Mutating a nanobody against a DUF4325 protein

The target was a DUF4325 domain-containing protein from Companilactobacillus, or possibly one domain of it. The site was largely helical, with a short strand and loop alongside, and mixed greasy side chains with polar and charged ones.

The target sequence: MKKIVIQKVINNSLAVNTEQGKMVFTVINEALNHGEKITIDFTGLSTITTAFLNLSIGRLYQMNTQEELKERINVDLSTLSLYQQEKLQRVIDNVKVKIDDEKLNEG

The starting nanobody: QVQLVESGGGLVQPGRSLRLSCAASGYTFDILIMAWYRQAPGKQRELVASINSGGSTAYADSVKGRFTISRDNGKNTVYLQMNSLKPEDTAVYYCNVPGYDYWGQGTQVTVSS

Predicted structure:
């Protein structure tokens, strides 16, 4: 069980850009490739942007299904405000590719 | 497209317990976070508890130690075990995904002597 503290990975309280997102993604993805189970810890961040989340957490969900990730990745909700939880959920939702030409309701 | 249906509410005396259930249907396999909210008459809706697919939880200070959120990941079903209920817990309880605009009917919890 490995804890990844994003603030320590990016050495900054502001998680705001795509380069920081890529740094965090690389650390997480390497841990997953070594078969580790991880907890993602947002302690120490004063700002978290969609740009950062898309390239860090969102990218994981682009490359893997929720089913594949649910036993291996745990986001520590106690380290996120409600607003930040909402932002994270929207990032995950937006990763999903809708079939643009379908008029069928898949819900 | 996610449909969320709450159940399990009722009228109970202070100090008693209730267990609420939330069934999610539709396009639900990608939901990371599910949450319980409540709204008392004349008040704003507030977060009570949240849980992610990995089992991490967060609670409002007013319910810590009394309420427990849990999740059956195989069924996208979320529960709220409410112990040591107080009159202040009287509200309509809703489950939802943080940031979603659609709300169900909720389930009424009334705690009264």
């Amino acid at each position: 069980m490995k804890k990844i503290v994003i603030q320590k990975v990016i050495n900054n309280s502001l998680a705001v850009n795509t380069e920081q997102g890529k740094m965090v993604f690389t650390v997480i993805n390497e841990a997953l490739n070594h078969g580790e189970k991880i907890t993602i810890d947002f302690t120490g961040l004063s700002t978290i942007t969609t740009a950062f989340l898309n390239l860090s957490i969102g990218r994981l969900y682009q490359m893997n299904t929720q089913e594949e990730l649910k036993e291996r990745i745990n986001v520590d909700l106690s380290t996120l405000s409600l607003y930040q939880q909402e932002k994270l959920q929207r990032v995950i939702d937006n990763v999903k590719v809708k079939i643009d030409d379908e008029k069928l309701n898949e819900g | 497209q996610v449909q969320l249906v709450e159940s399990g509410g009722g009228l109970v005396q202070p100090g008693r317990s209730l267990r609420l259930s939330c069934a999610a249907s539709g396009y639900t396999f990608d939901i990371l976070i599910m949450a319980w909210y409540r709204q008392a008459p004349g008040k704003q809706r507030e977060l009570v508890a949240s849980i992610n697919s990995g089992g991490s939880t967060a609670y409002a200070d007013s319910v810590k130690g009394r309420f427990t959120i849990s999740r059956d990941n195989g069924k996208n079903t979320v529960y709220l075990q409410m112990n040591s209920l107080k009159p202040e817990d009287t509200a309509v309880y809703y489950c939802n995904v943080p940031g979603y605009d659609y709300w169900g009917q909720g389930t009424q919890v009334t705690v009264s002597s």

Residues are numbered sequentially along each chain, not by an antibody scheme. Every structure and binding effect here is a model's prediction, not an experimental finding. Mutations were always in the binder, and the residues they touched belong to the target.

At the start, the binder's CDR1 loop met the target's Leu88, Gln89 and Lys96. CDR2 hydrogen-bonded to the target's backbone at Val75 and Leu77, while CDR3 rested on the target's Glu86 and Gln89.

Round 1. We began with aspartate in place of Ser53 and isoleucine in place of Thr57, both in CDR2. The serine had hydrogen-bonded to the target's Gln66; the threonine had grazed Leu77 and Ser78. The resulting binder was predicted to grip more firmly than the starting design, and both mutations were kept. Asp53 retained the bond and added packing against Gln66, while Ile57 stayed peripheral and the binder's Asn52 lost its bond to Asn74. A negative charge near the target's Lys70 may have helped, though neither mutation was tested alone.

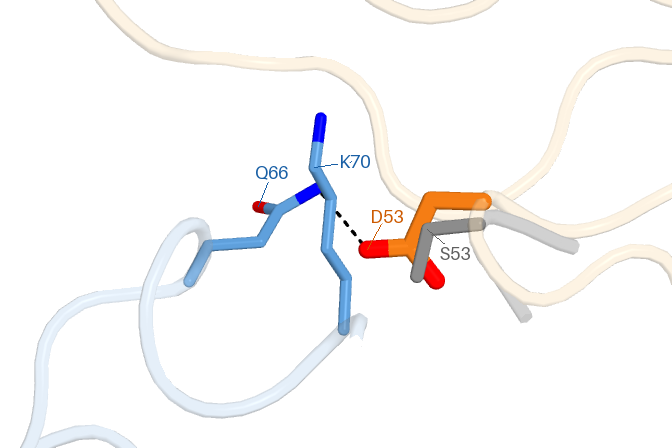
Aspartate in place of Ser53 near Gln66 and Lys70, with the old side chain gray, the new one orange and target residues blue. Dashes in these pictures mark polar contacts in a single prediction; a bond that most other predictions lack is treated as absent in the text.

Round 2. Next came arginine in place of both Asn52 and Ser56. These CDR2 residues had hydrogen-bonded to the target's backbone and leaned on Leu77. With the mutations made, the binder was expected to hold far more loosely than the best design so far. The model could not place it reliably. Short polar side chains can nestle against a backbone, where arginines probably had no room.

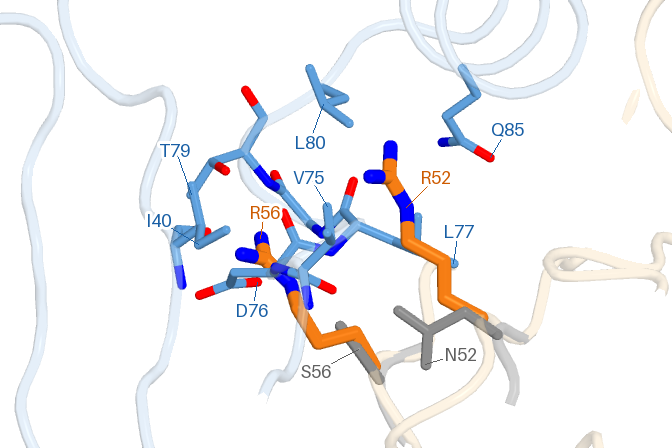
Arginines in place of Asn52 and Ser56, overlaid on the earlier pose near the target's Val75, Asp76 and Leu77.

Round 3. Valine went in place of Ile31, which had brushed the target's Gln66, and alanine in place of CDR3's Pro98, which had rested on Glu86. Predicted binding suffered, and no dependable pose emerged. Proline restricts the backbone, so removing it may have loosened the loop.

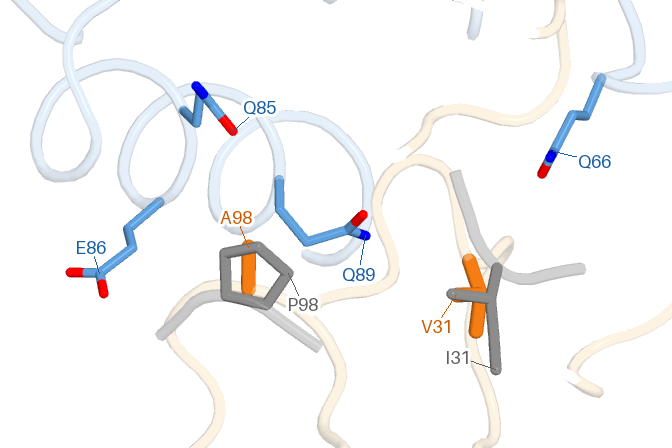
Alanine in place of Pro98 and valine in place of Ile31, with the target's Gln66, Glu86 and Gln89.

Round 4. This round put leucine in place of Ile51, which had grazed the target's Leu77, and aspartate in place of Pro98, still against Glu86. The pair gave a much weaker modelled grip than the best design so far, and an uncertain pose. Besides sacrificing the proline, it plausibly set one acid against another.

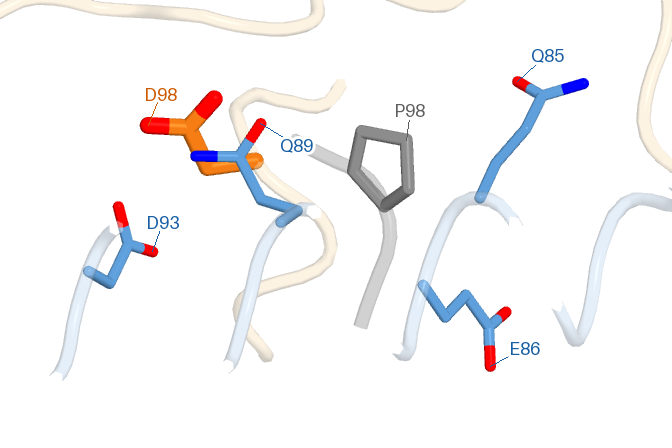
Aspartate in place of Pro98, overlaid on the earlier pose near the target's Glu86 and Gln89.

Round 5. Threonine in place of Ser50 came with lysine in place of Gly99. The serine had hydrogen-bonded to the target's Gln85, and the glycine's backbone to Arg90. Once these were made, the binder was predicted to hold far more loosely, with no settled placement. Lysine may have crowded or repelled Arg90, and threonine's extra methyl may have fitted poorly.

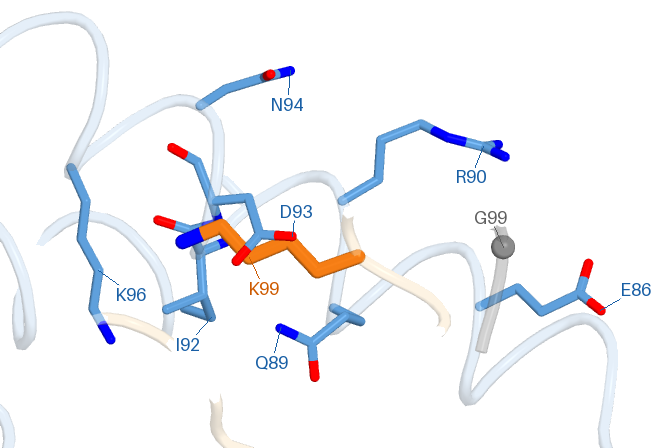
Lysine in place of Gly99, overlaid on the earlier pose near the target's Gln89, Arg90 and Asp93.

Round 6. Tyrosine went in place of Phe29, which had lain against the target's Lys96, and aspartate in place of Gly54, which had skimmed Lys70. Computed binding suffered badly, and the pose was unreliable. The contacts do not explain this, though glycine can support turns that other residues strain.

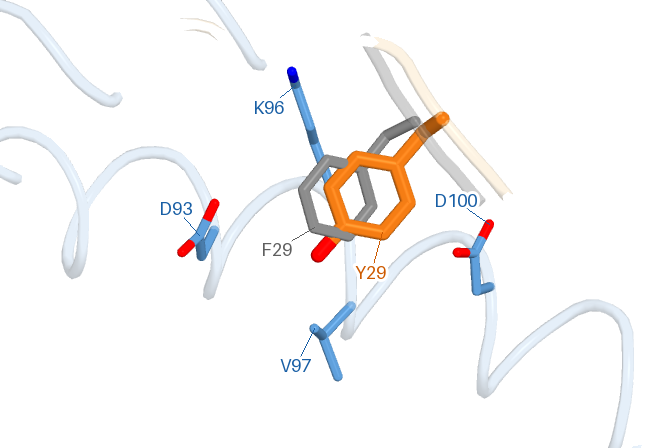
Tyrosine in place of Phe29, with the target's Asp93 and Lys96.

Round 7. Here we had aspartate in place of Phe29, still against the target's Lys96, and leucine in place of CDR2's Ala58, which had touched Leu77. This binder was predicted to grip far more firmly than the best design so far, and both mutations were carried forward. Leu58 covered Leu77 and reached Ser78, whereas Asp29 only brushed Lys96. The binder's Asp30 gained a salt bridge to Lys70 and its Pro98 reached Leu82, although its Gly99 lost the bond to Arg90. Burying more greasy surface around Leu77 was a likely contributor.

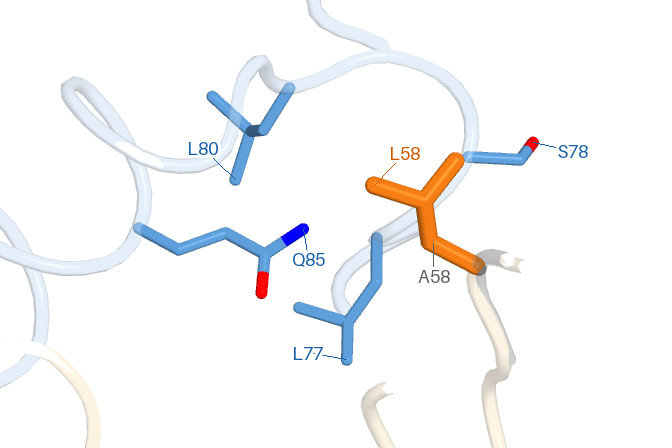
Leucine in place of Ala58, with the target's Leu77 and Ser78.

Round 8. Phenylalanine in place of Asp53 was paired with tyrosine in place of Gly99. The aspartate had bonded to the target's Gln66, and the glycine now lay lightly against Glu86. With both rings installed, the expected hold was far looser, and the model found no convincing arrangement. Phenylalanine cannot make that side-chain bond, and tyrosine may have overfilled the glycine's space.

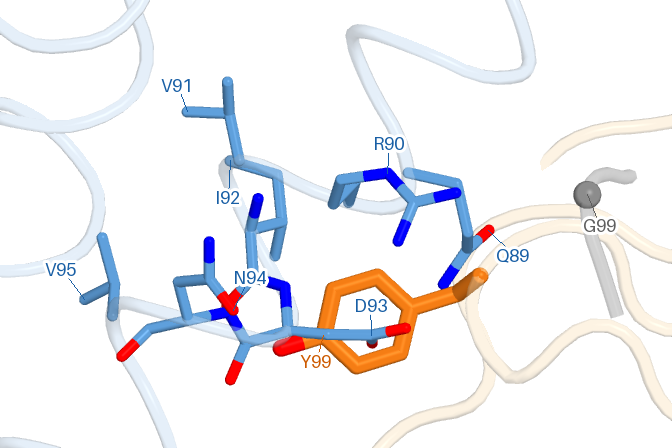
Tyrosine in place of Gly99, overlaid on the earlier pose near the target's Gln89, Arg90 and Asp93.

Round 9. Tyrosine went in place of Ile31, marginally touching the target's Gln66, and leucine in place of Ser56, which had bonded to the backbone of Val75 and Leu77. Predicted binding fell sharply, leaving the pose in doubt. Leucine has no hydroxyl to offer that backbone, which may have mattered.

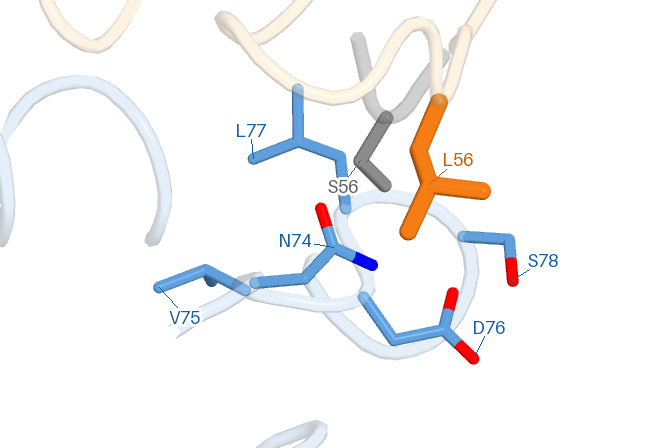
Leucine in place of Ser56, with the target's Val75, Asp76 and Leu77.

Round 10. Leucine in place of Ile51, at the fringe of the target's Leu77, returned with lysine in place of the backbone-bonding Ser56. The modelled grip was much weaker than that of the best design so far, again without a trustworthy pose. Arginine, leucine and lysine at position 56 had all fared poorly, suggesting a need for serine's small hydroxyl side chain, though each came with another mutation.

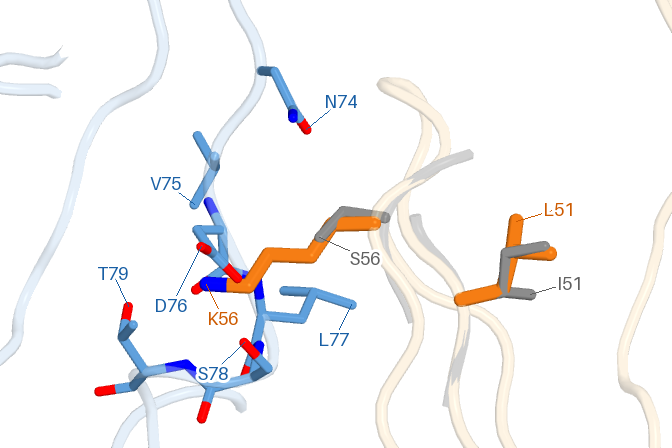
Lysine in place of Ser56 and leucine in place of Ile51, overlaid on the earlier pose near the target's Val75 and Leu77.

Round 11. Next were tyrosine in place of Asp53, the partner of the target's Gln66, and serine in place of CDR3's Val97, which had pressed on Gln89. Once they were made, the binder was expected to hold far more loosely. Tyr53 lay against Lys70 without the Gln66 bond, and Ser97 scarcely reached Gln89. The binder's Asn52 regained Asn74, but its Leu58 left Ser78. Giving up both a hydrogen bond and close packing probably outweighed the gains.

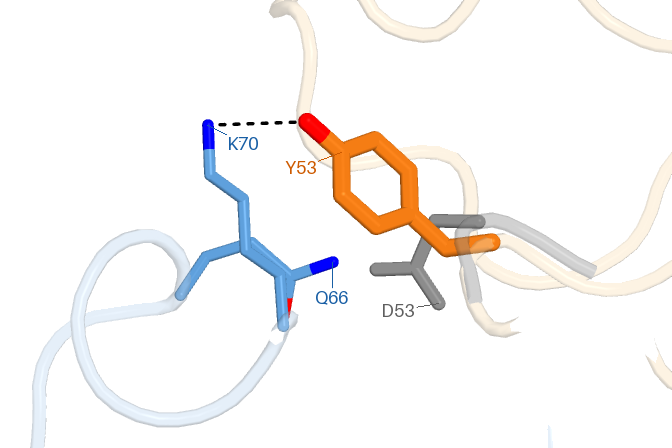
Tyrosine in place of Asp53, with the target's Gln66 and Lys70.

Round 12. Phenylalanine went in place of CDR1's Leu32, which had nestled against the target's Leu88, Gln89 and Ile92, and asparagine in place of Gly55, which had no lasting contact. Predicted binding improved, and both mutations joined the best design so far. Phe32 kept Leu88 and Ile92 and exchanged Gln89 for Val75, while the binder's Tyr100 settled onto Gln89. Asn55 made no steady contact, so a better-filled hydrophobic pocket was the likelier reason.

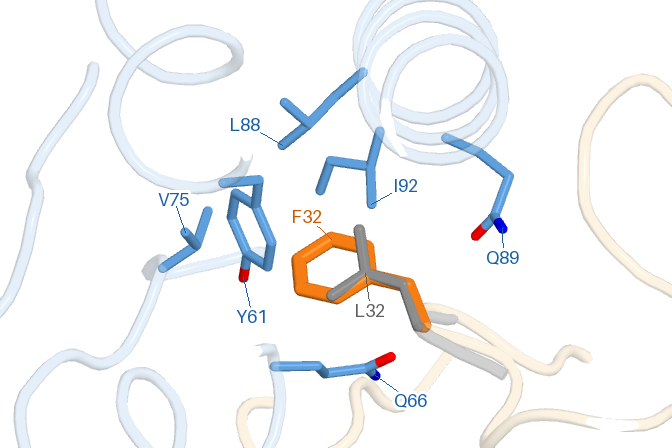
Phenylalanine in place of Leu32, with the target's Val75, Leu88 and Ile92.

Round 13. Glycine in place of Leu58 came with lysine in place of CDR3's Tyr100. The leucine had covered the target's Leu77 and Ser78; the tyrosine had lain on Gln89 and Arg90 and bonded to Asp93. This binder had a far weaker predicted grip. Lys100 formed a salt bridge with Asp93, but Gly58 lost steady contact and the binder's Pro98 left Leu82. Lost packing was the probable cost.

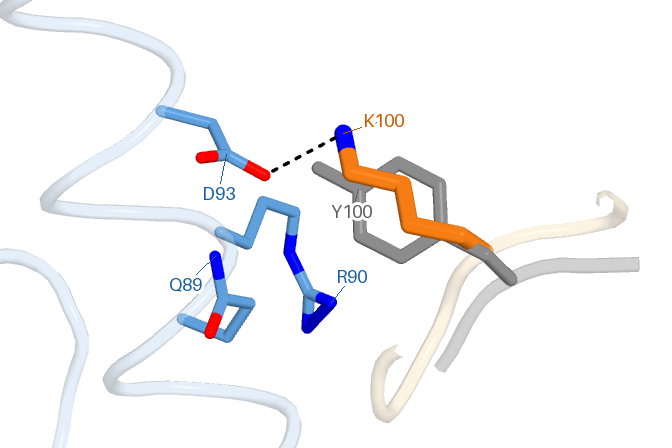
Lysine in place of Tyr100, with the target's Gln89, Arg90 and Asp93.

Round 14. Glycine again went in place of Leu58, over the target's Leu77 and Ser78, now with isoleucine in place of Val97, against Gln89. The computed hold was far looser than that of the best design so far. Ile97 kept Gln89, but Gly58 only skimmed its neighbours. The binder's Ser56, Pro98 and Tyr100 each lost packing, although its framework Tyr37 reached Leu82. The missing leucine, shared with round 13, looked responsible.

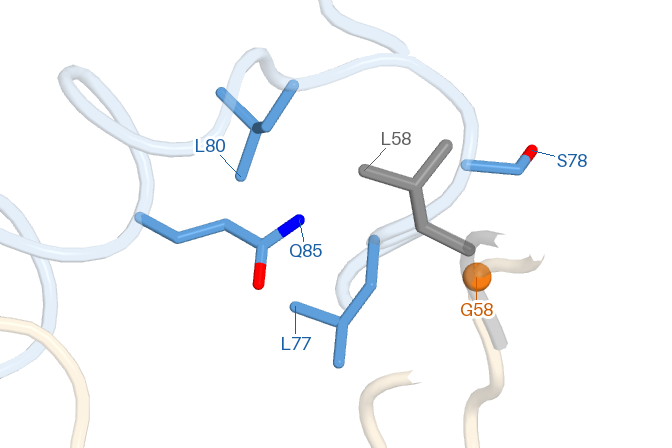
Glycine in place of Leu58, with the target's Leu77 and Ser78.

Round 15. Arginine went in place of Asp29, which had brushed the target's Lys96, and lysine in place of Tyr100, which had met Gln89, Arg90 and Asp93. Predicted binding was essentially unaffected, and neither mutation was kept. Arg29 formed a salt bridge with the target's Asp100 but lay against the like-charged Lys96, while Lys100 paired with Asp93. Gains and losses may have cancelled. The lysine being tolerated here pointed further to Gly58 as the trouble in round 13.

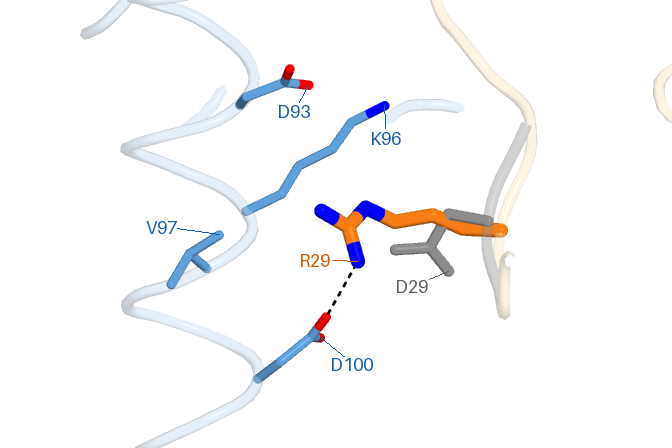
Arginine in place of Asp29, with the target's Lys96 and Asp100.

Round 16. Tryptophan went in place of Tyr27, which had no regular target contact, and isoleucine in place of Ser50, the partner of Gln85. The modelled grip was much weaker. Trp27 just reached the target's Asp93 and the binder's Asp29 met Lys96, but Ile50 made no hydrogen bond. The binder's Leu47 and Pro98 both left Leu82, and Pro98 also left Glu86. A branched side chain at position 50 may have pushed this edge apart, which would fit threonine's result too.

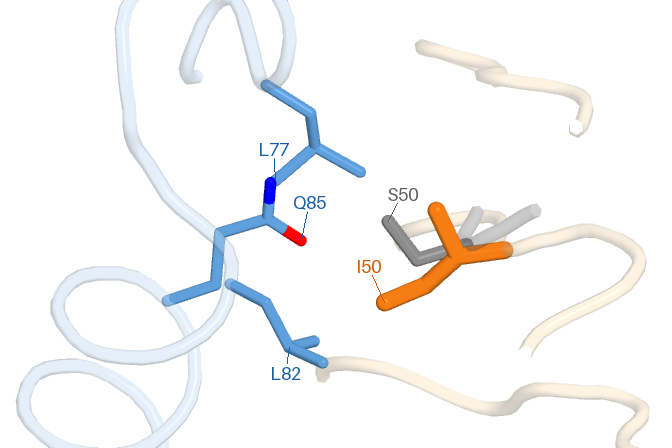
Isoleucine in place of Ser50, with the target's Leu82 and Gln85.

Round 17. Glycine in place of Phe32, which had sat among the target's Val75, Leu88 and Ile92, accompanied isoleucine in place of Ser50, bonded to Gln85. With these made, the binder was expected to hold far more loosely and could not be placed with confidence. Presumably the pair emptied the pocket and removed a polar anchor.

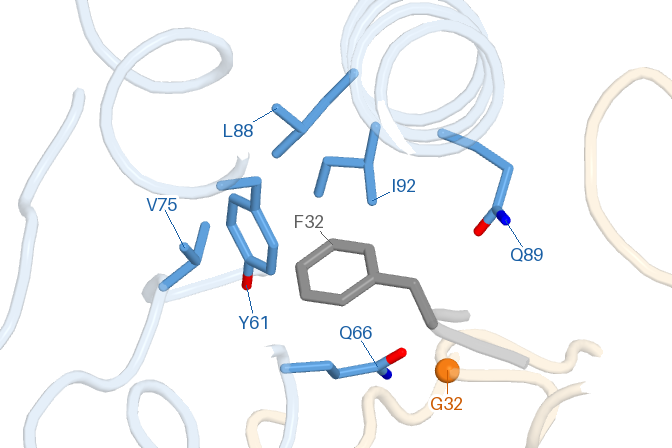
Glycine in place of Phe32, overlaid on the earlier pose near the target's Val75, Leu88 and Ile92.

Round 18. Valine in place of Ile31 and alanine in place of Pro98 were tried again. By now the isoleucine grazed the target's Gln89, and the proline touched Leu82 and Glu86. Predicted binding suffered greatly. Val31 remained peripheral, and Ala98 kept Glu86 but traded Leu82 for Gln89. The binder's Tyr100 gained packing on Asp93, while its Asp53 lost packing on Lys70. Proline's ring probably supplied both shape and greasy contact.

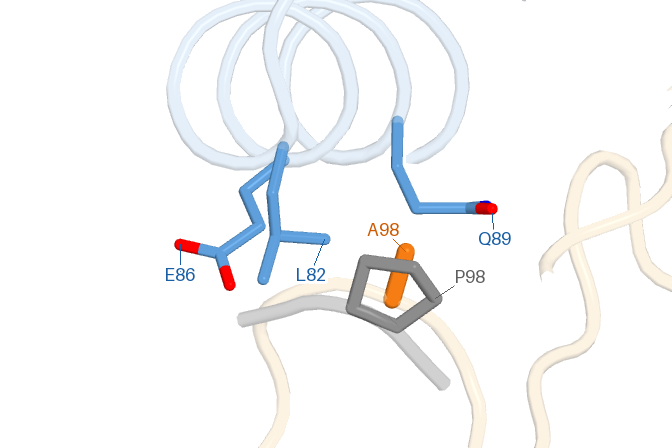
Alanine in place of Pro98, with the target's Leu82, Glu86 and Gln89.

Round 19. Tyrosine went in place of Phe32, in the pocket of the target's Val75, Leu88 and Ile92, and arginine in place of Ile33, which had touched Leu77 and Gln85 and bonded through its backbone to Gln89. The predicted grip was far weaker than that of the best design so far, with no reliable pose. Burying a hydroxyl or a charge among greasy side chains is costly, and either could have been responsible.

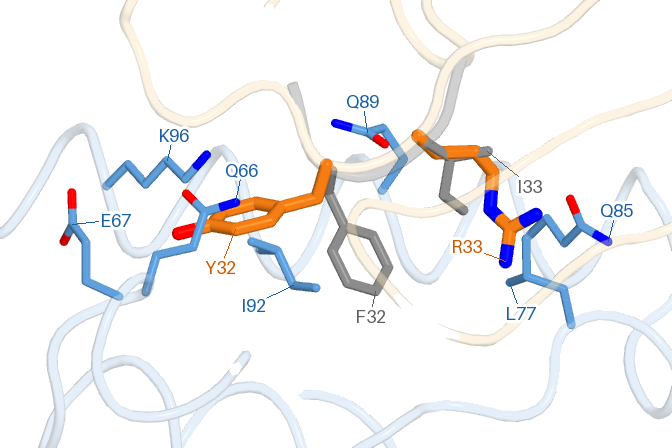
Tyrosine in place of Phe32 and arginine in place of Ile33, with the target's Leu77, Gln85, Gln89 and Ile92.

The best design overall came from round 12 and carried Asp29, Phe32, Asp53, Asn55, Ile57 and Leu58. It was predicted to bind far better than the start, with a confidently modelled interface.

Its sequence: QVQLVESGGGLVQPGRSLRLSCAASGYTDDIFIMAWYRQAPGKQRELVASINDGNSILYADSVKGRFTISRDNGKNTVYLQMNSLKPEDTAVYYCNVPGYDYWGQGTQVTVSS

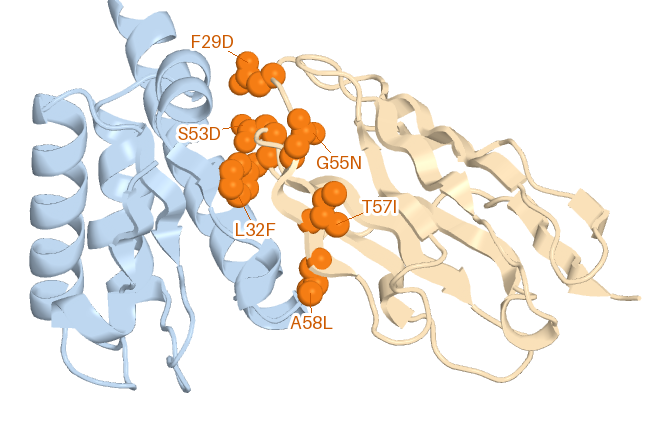
The final complex, with the target pale blue, the binder pale orange and side chains differing from the start as orange spheres.

So what did this target want? Mutations always came in pairs, so these preferences are inferences. The predictions favored hydrophobic side chains at its greasy spots: the binder's Phe32 against the target's Val75, Leu88 and Ile92, its Ile33 and Leu58 over Leu77, and its Leu47 and Pro98 on Leu82. Around these they favored short polar binder residues, with Ser50 bonding to the target's Gln85, Asn52 and Ser56 to its backbone, and Asp30 and Asp53 facing its Gln66 and Lys70. In CDR3, they favored a hydrophobic residue at 97 against the target's Gln89, proline at 98 and glycine at 99, while positions 29 and 100 seemed more tolerant. They argued against enlarging the binder's 50, 52, 56 or 99, putting a ring at 53, stripping 32 or 58 to glycine, or bringing polar groups into 32 and 33.